# A nanobody against the Trp-bearing face of a DUF2442 protein

A tryptophan sits in a loop near the start of our target, a DUF2442 domain-containing protein from Saprospiraceae. Around it lies a site built from strands and loops, and our binder is a 119-residue nanobody.

Target sequence: MELIWLIKVEYVEDYKLKLFFNDNTIGIVDLRASFHGPIFEPLKEIEYFRKFKLNSWTVEWPNGADFSPEFLHSLAVQNKVELVNK

Starting nanobody: QVKLQESGGGLVQPGGSLRLSCASSVPISSFDAMGWYRQAPGKQRELVAGIIREGATPYADSVKGRFTISRDDAKNTVFLQMNSLTTEDTAVYYCNAIRFIYDKMYNYWGQGTQVTVSS

This is the structural model for those sequences.
Amino acid sequence: MELIWLIKVEYVEDYKLKLFFNDNTIGIVDLRASFHGPIFEPLKEIEYFRKFKLNSWTVEWPNGADFSPEFLHSLAVQNKVELVNK
Amino acid sequence: QVKLQESGGGLVQPGGSLRLSCASSVPISSFDAMGWYRQAPGKQRELVAGIIREGATPYADSVKGRFTISRDDAKNTVFLQMNSLTTEDTAVYYCNAIRFIYDKMYNYWGQGTQVTVSS
Repeated sequence: MELIWLIKVEYVEDYKLKLFFNDNTIGIVDLRASFHGPIFEPLKEIEYFRKFKLNSWTVEWPNGADFSPEFLHSLAVQNKVELVNK
Repeated sequence: QVKLQESGGGLVQPGGSLRLSCASSVPISSFDAMGWYRQAPGKQRELVAGIIREGATPYADSVKGRFTISRDDAKNTVFLQMNSLTTEDTAVYYCNAIRFIYDKMYNYWGQGTQVTVSS
């Protein structure tokens, strides 16, 4: 399988991010249901959630919380943004 | 028109080094990402190294520590320094640039440059 990496991230609303991947996958993911474990507890505060940054492969938060690019990609595929016909 | 032109490929012995260059006809700051992909005979094209607008640089595990991607915005050029080459690195190397405009991805590819690692 080709390596998947996250190229661009935009905040949408609540705990939703728009994710742009190298394989032309663009999708909006809702991460609220994915906050498992103590490292994710701060992300439940929306102002902390909005402090995400894009690292080499994926999105991470100041406390080191992150999600694998493969996991995020799978969520994005389920909620893929409709492409504009050309 | 966006045009990407690779150079620097060639024949090299195992353990050797090569430096690939990718010149862009437009400012490379206009792209969301640039990178190098490679395709060996009978294999799918794979990401080797990337660089995003913010400067972060993912590497494939097989090349990490041996290859270094870099960019020179003033020269509109992206480089791939390839050290400690092995025969497994033999492939056509392609420069890639990605730009997202609204919800559409625009992919730009160079013509490819052959890298051959052989005794």

All structures here are computed, and every change in binding is a model's judgment of the interface rather than a measurement. Numbering runs sequentially along each chain, without an antibody scheme. Mutations are always in the nanobody, and each candidate is built from and compared with the best design so far.

That tryptophan is the target's Trp5, initially met by the nanobody's framework Leu47 and CDR2 residues Ile52 and Pro58. Target Ile7 lies against Ala33 of CDR1 and Ile98 and Phe100 of CDR3.

## The three binding loops

The Asp32→Gly, Pro58→Glu, Lys104→Gln variant is predicted to bind far worse. The model cannot place it reliably. Pro58 rests against target Trp5, Ser56 and Trp57, a largely aromatic patch that may suit a charge poorly.

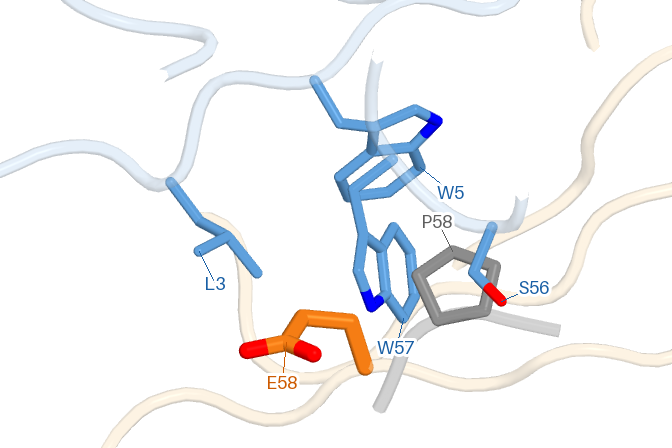
Pro58→Glu near target Trp5, Ser56 and Trp57, with the old side chain gray, the new one orange and target residues blue. Here and below, any dashes link polar atoms that lie close in one sampled model; some don't hold up in repeat predictions, and the text doesn't count them.

Honestly, the Ala33→Ser, Tyr59→Gly mutant looks like a big step backward in the prediction, with no dependable pose. Serine brings a hydroxyl toward greasy target Ile7, while glycine may loosen CDR2.

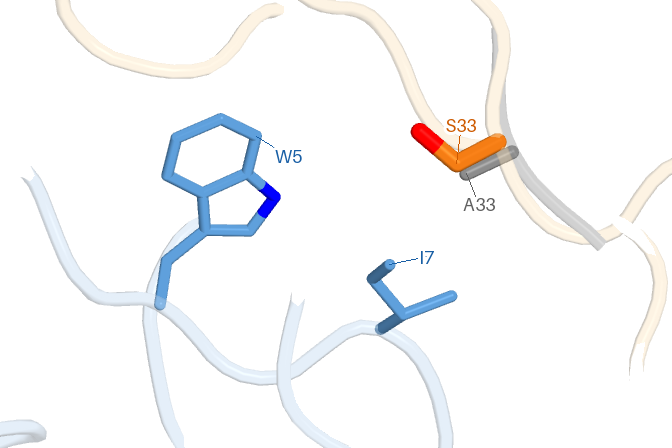
Ala33→Ser beside target Trp5 and Ile7.

Next come Phe100→Leu and Asp103→Ser. Predicted binding is sharply diminished, and the docking becomes uncertain. The pair removes both the ring lying on target Ile7, Phe20 and Ile26 and the acid forming a salt bridge with target Lys18.

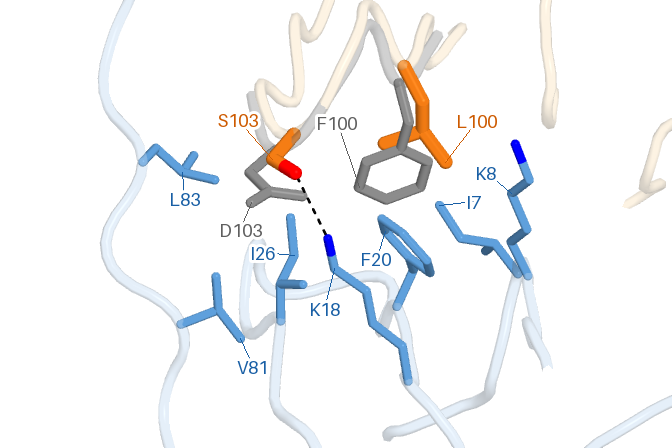
Phe100→Leu and Asp103→Ser near target Ile7, Lys18, Phe20 and Ile26.

Following Asp32→Lys, Ala56→Ser and Asp103→Phe, the modelled complex is much less stable. No clear pose emerges. The salt bridge loses its acid again, and Lys32 could repel nearby target Lys8.

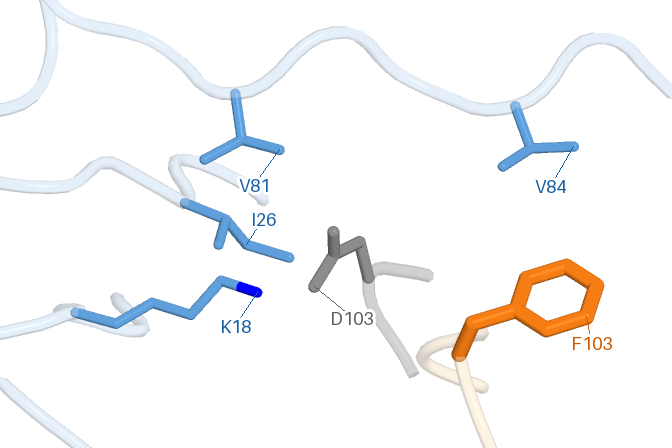
Asp103→Phe, overlaid on the earlier pose, near target Lys18 and Ile26.

With Asp32→Glu, Ala33→Tyr and Phe100→Leu, the predicted grip is far looser. Without a trustworthy pose the cause stays open, though this candidate also gives up the ring facing target Phe20.

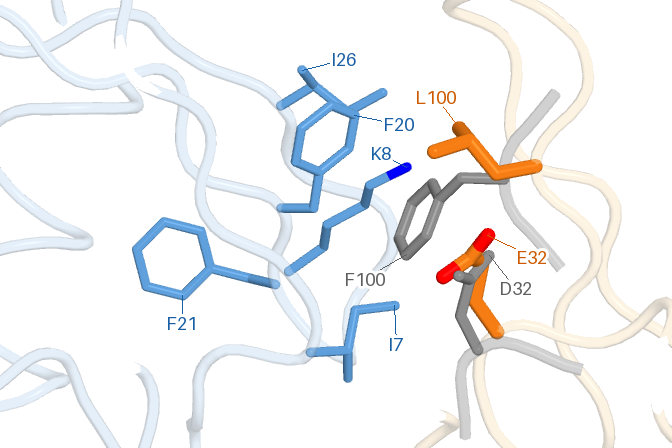
Phe100→Leu and Asp32→Glu near target Ile7, Lys8 and Phe20.

## Around target Trp5 and Ile7

The Ala33→Phe, Thr57→Lys variant is predicted to bind better. Phe33 keeps alanine's contact with target Ile7 and also reaches Trp5, which Ile52 and Pro58 relinquish. Lys57, like the threonine, only grazes target Ser56. The larger nonpolar surface at 33 is the likelier explanation, though the two are not tested separately. Both mutations carry forward.

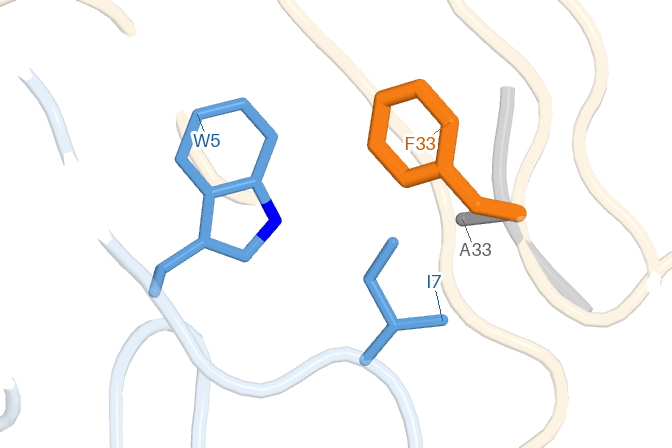
Ala33→Phe beside target Trp5 and Ile7.

The Asp32→Leu, Pro58→Thr mutant looks like a major setback in the model, which finds no convincing placement. Threonine may be too polar to replace proline against target Trp57, and leucine removes an acid near target Lys8.

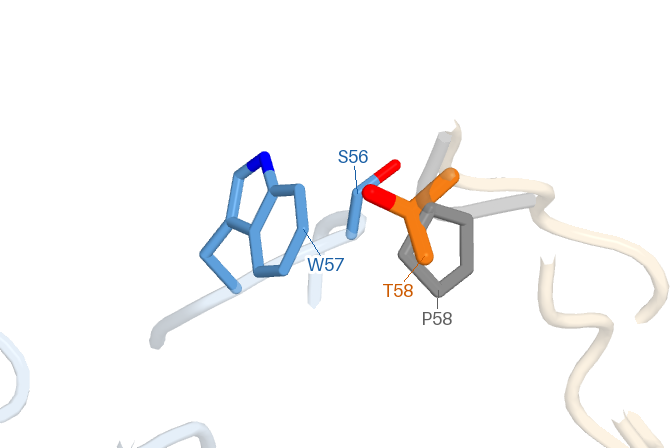
Pro58→Thr, overlaid on the earlier pose, beside target Ser56 and Trp57.

Now consider Phe33→Lys, Phe100→Tyr and Tyr102→Trp. Expected binding falls steeply, and the pose is unresolved. A charge replacing the ring against target Trp5 and Ile7 is a plausible culprit, although both CDR3 mutations lie near target Phe20 and could contribute.

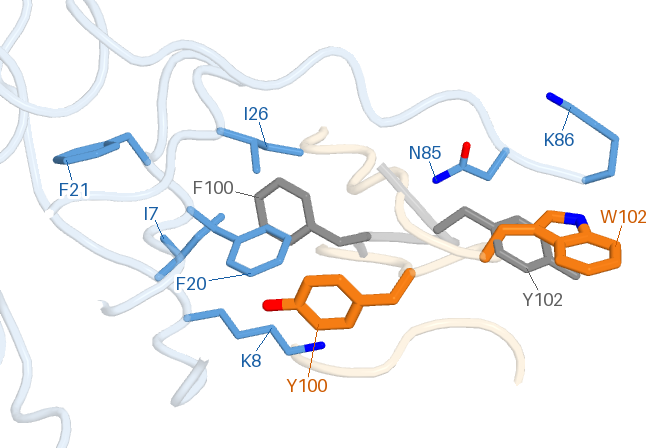
Phe100→Tyr and Tyr102→Trp near target Ile7, Phe20 and Ile26.

## CDR3 and the target strands

Following Lys57→Asn and Phe100→Ile, the computed complex is much less stable. Ile100 meets target Lys8 and Phe20 but misses Ile7 and Ile26. The backbone at binder positions 56 and 57 gains hydrogen bonds to target Ser56, and Met105 reaches target Phe20 and Ile26. Yet Ile52, Pro58 and Ile98 lose contacts, suggesting a shift into a poorer fit.

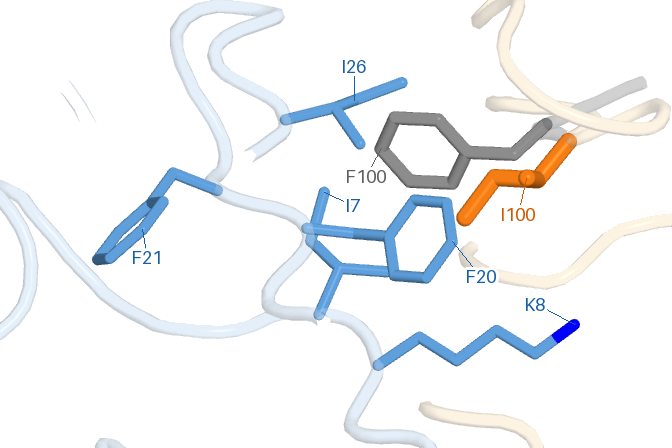
Phe100→Ile among target Ile7, Lys8, Phe20 and Ile26.

The Ile98→Tyr, Tyr102→Ile variant's expected grip is far looser, with no settled pose. Ile98 normally nestles against target Ile7, where tyrosine may be too bulky.

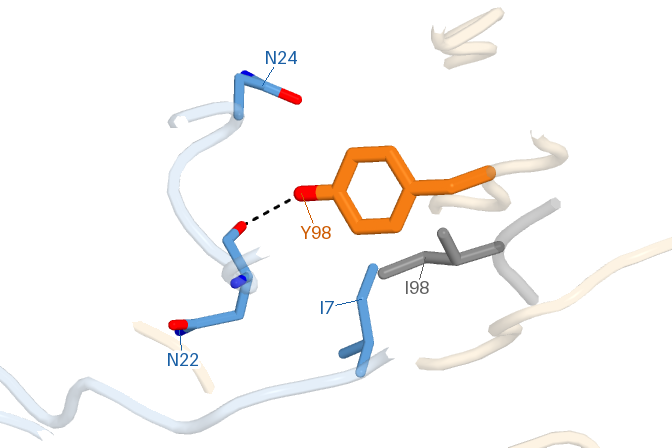
Ile98→Tyr near target Ile7, Asn22 and Asn24.

The Ala56→Gly, Phe100→Tyr variant should bind better, according to the model. Tyr100 preserves the ring's contacts with target Ile7, Phe20 and Ile26 and adds a hydrogen bond to the backbone of target Phe21. Gly56 trades side-chain contact with target Asn55 for a backbone-to-backbone hydrogen bond, perhaps helped by its flexibility. Ile52 gains target Ile7 and Ser56, although Arg53 approaches the like charge of target Lys8.

Both mutations are kept. Tyr100 also appeared alongside Lys33 and Trp102, so that earlier loss probably owes more to those companions.

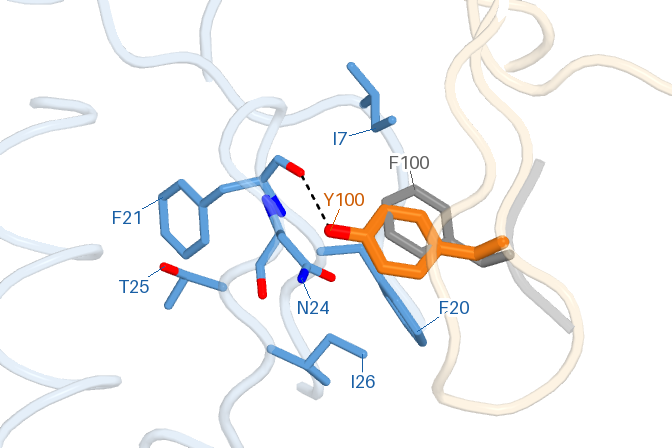
Phe100→Tyr near target Ile7, Phe20, Phe21 and Ile26.

## CDR2 and CDR3 along the edges of the site

Honestly, the Ile52→Thr, Pro58→Ala mutant looks like a large predicted loss. Thr52 retains target Ser56 but drops Ile7 and Leu54, while Ala58 loses target Trp57. Gly56's hydrogen bond disappears too. Smaller side chains seem unable to cover this surface.

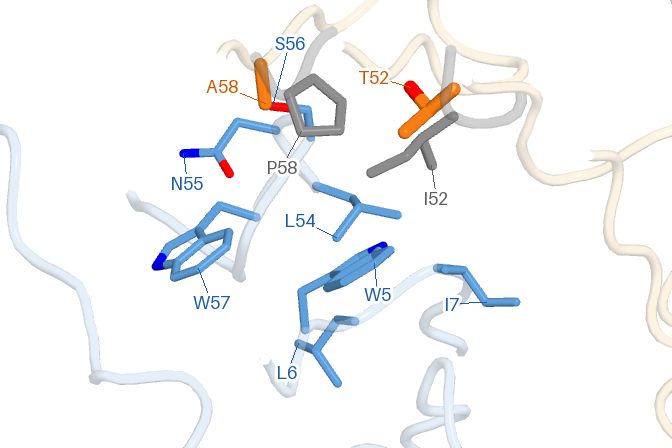
Ile52→Thr and Pro58→Ala near target Ile7, Leu54, Ser56 and Trp57.

Here we examine Gly55→Leu and Tyr100→Leu. Modelled binding is greatly weakened, leaving no reliable pose. Leu100 offers neither a ring for target Phe20 nor a hydroxyl for Phe21's backbone, and Leu55 may strain CDR2.

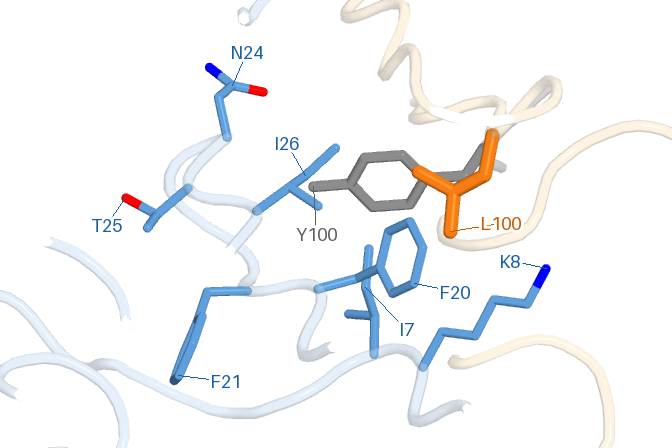
Tyr100→Leu near target Phe20, Phe21 and Ile26.

Following Gly56→Ala and Met105→Asn, the predicted complex is far less stable and its arrangement unclear. Alanine was tolerated earlier, which casts some suspicion on losing methionine's long side chain against target Asn24.

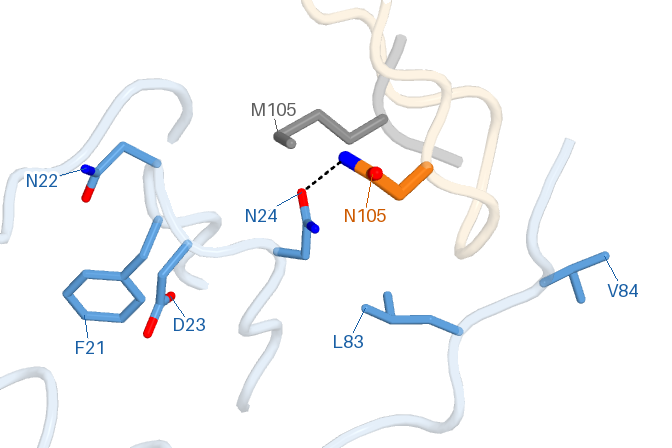
Met105→Asn near target Asn22 and Asn24.

With Glu54→Trp and Gly55→Thr, the computed grip is much looser. Thr55 gains contact with target Leu54, but Trp54 finds no consistent partner, and Gly56 loses its hydrogen bond to target Asn55. Replacing glycine may reshape the turn.

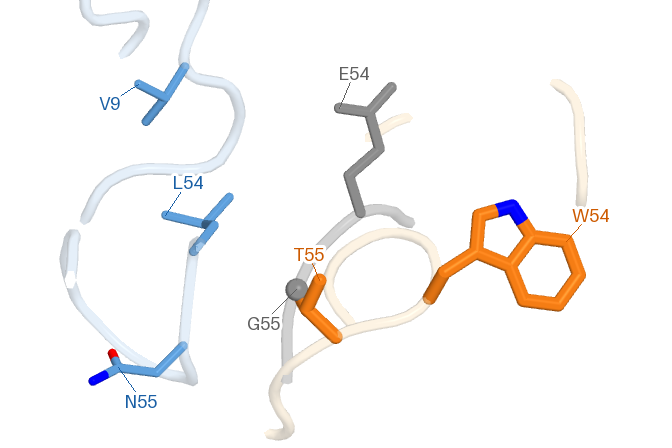
Gly55→Thr and Glu54→Trp near target Leu54 and Asn55.

The Asp32→Tyr, Tyr100→Phe variant is expected to bind far worse, and the model cannot dock it with confidence. The hydroxyl that bonds to target Phe21 is gone, but earlier designs docked without it, so added bulk near target Ile7 and Lys8 may matter too.

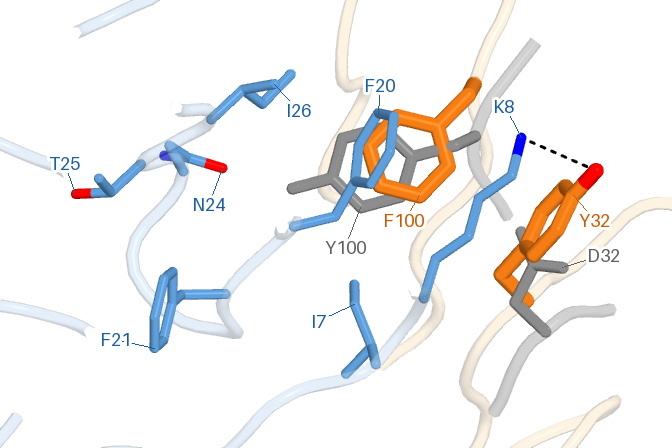
Tyr100→Phe and Asp32→Tyr near target Ile7, Lys8, Phe20 and Phe21.

## The target tryptophans and Phe20

Honestly, the Pro58→Val, Tyr59→Trp, Tyr102→Glu mutant looks like an improvement in the prediction. Val58 touches target Trp5 and Trp57, where proline touched Ser56 and Trp57. Trp59 merely brushes target Leu3, Ser56 and Trp57, and position 102 has no lasting contact before or after.

Ile52 swaps target Ser56 for Asn55, Glu54 gains target Leu54, Leu47 loses target Trp57, and Arg53 moves away from target Lys8. Valine's nonpolar branches and the eased repulsion could both help. All three mutations carry forward.

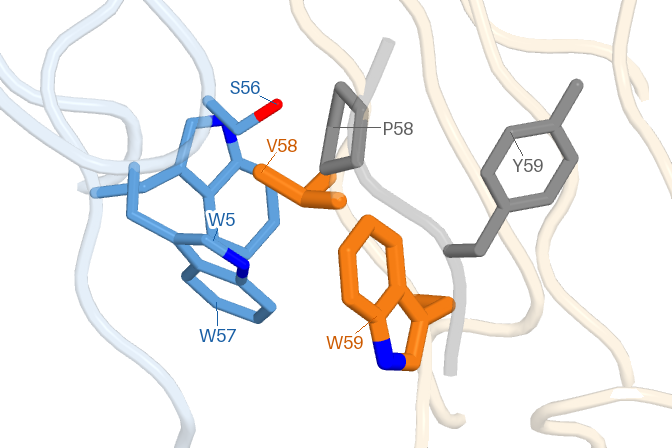
Pro58→Val and Tyr59→Trp near target Trp5, Ser56 and Trp57.

Next are the reversions Phe33→Ala, Val58→Pro and Tyr100→Phe. Predicted binding drops sharply. Ala33 loses target Trp5, Ile52 loses target Asn55, and Phe100 picks up target Ile7 but forfeits the hydrogen bond to Phe21. Pro58 reaches both tryptophans as valine did, so positions 33 and 100 look more responsible.

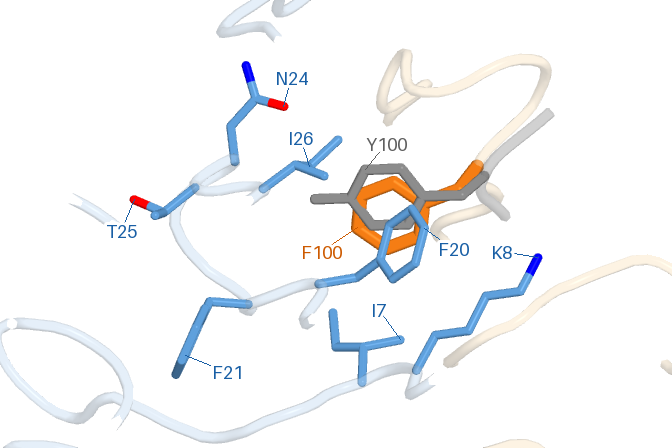
Tyr100→Phe near target Ile7, Phe20, Phe21 and Ile26.

Following Lys57→Arg and Tyr100→Arg, the modelled complex is far less stable, with no credible pose. Position 57 had been bonding to target Ser56 through its backbone, which arginine could also do. A charge replacing the ring against target Phe20 and Ile26 seems the greater disruption.

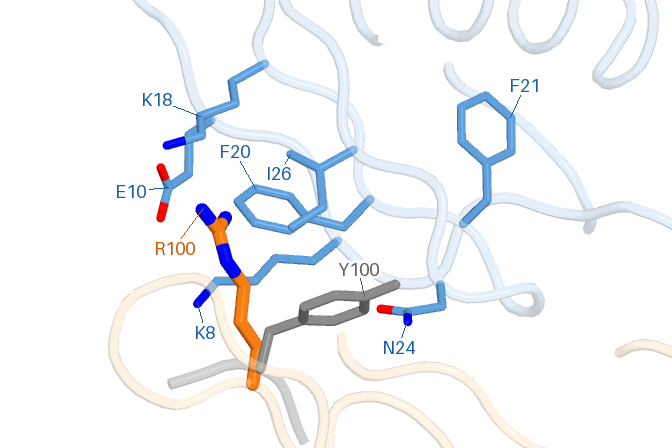
Tyr100→Arg, overlaid on the earlier pose, near target Lys18, Phe20 and Ile26.

## What this target wants

The best design overall carries Ala33→Phe, Ala56→Gly, Thr57→Lys, Pro58→Val, Tyr59→Trp, Phe100→Tyr and Tyr102→Glu. It is predicted to bind far better than the starting nanobody, with a confidently modelled interface.

Final nanobody: QVKLQESGGGLVQPGGSLRLSCASSVPISSFDFMGWYRQAPGKQRELVAGIIREGGKVWADSVKGRFTISRDDAKNTVFLQMNSLTTEDTAVYYCNAIRYIEDKMYNYWGQGTQVTVSS

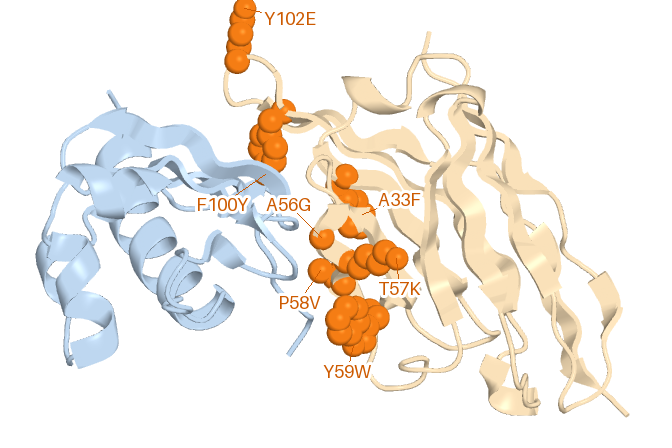
The whole final complex, with the target pale blue, the nanobody pale orange and side chains that differ from the start as orange spheres.

Every candidate combines mutations, so individual preferences remain inferences. The predictions favor nonpolar cover for target Trp5, Ile7, Leu54 and Trp57, supplied by the binder's Phe33, Leu47, Ile52, Val58 and Ile98. At 100 they favor tyrosine, with its ring against target Phe20 and Ile26 and its hydroxyl bonded to Phe21's backbone.

Around that core, they favor keeping Asp32 by target Lys8, Asp103 paired with target Lys18 and Met105 against target Asn24. Glycines at 55 and 56 appear to suit CDR2 as it passes target Asn55 and Ser56.

The changes to avoid, on this computed evidence, are polar or charged side chains at 33 and 58, shrinking Ile52, enlarging Ile98 and removing the ring at 100.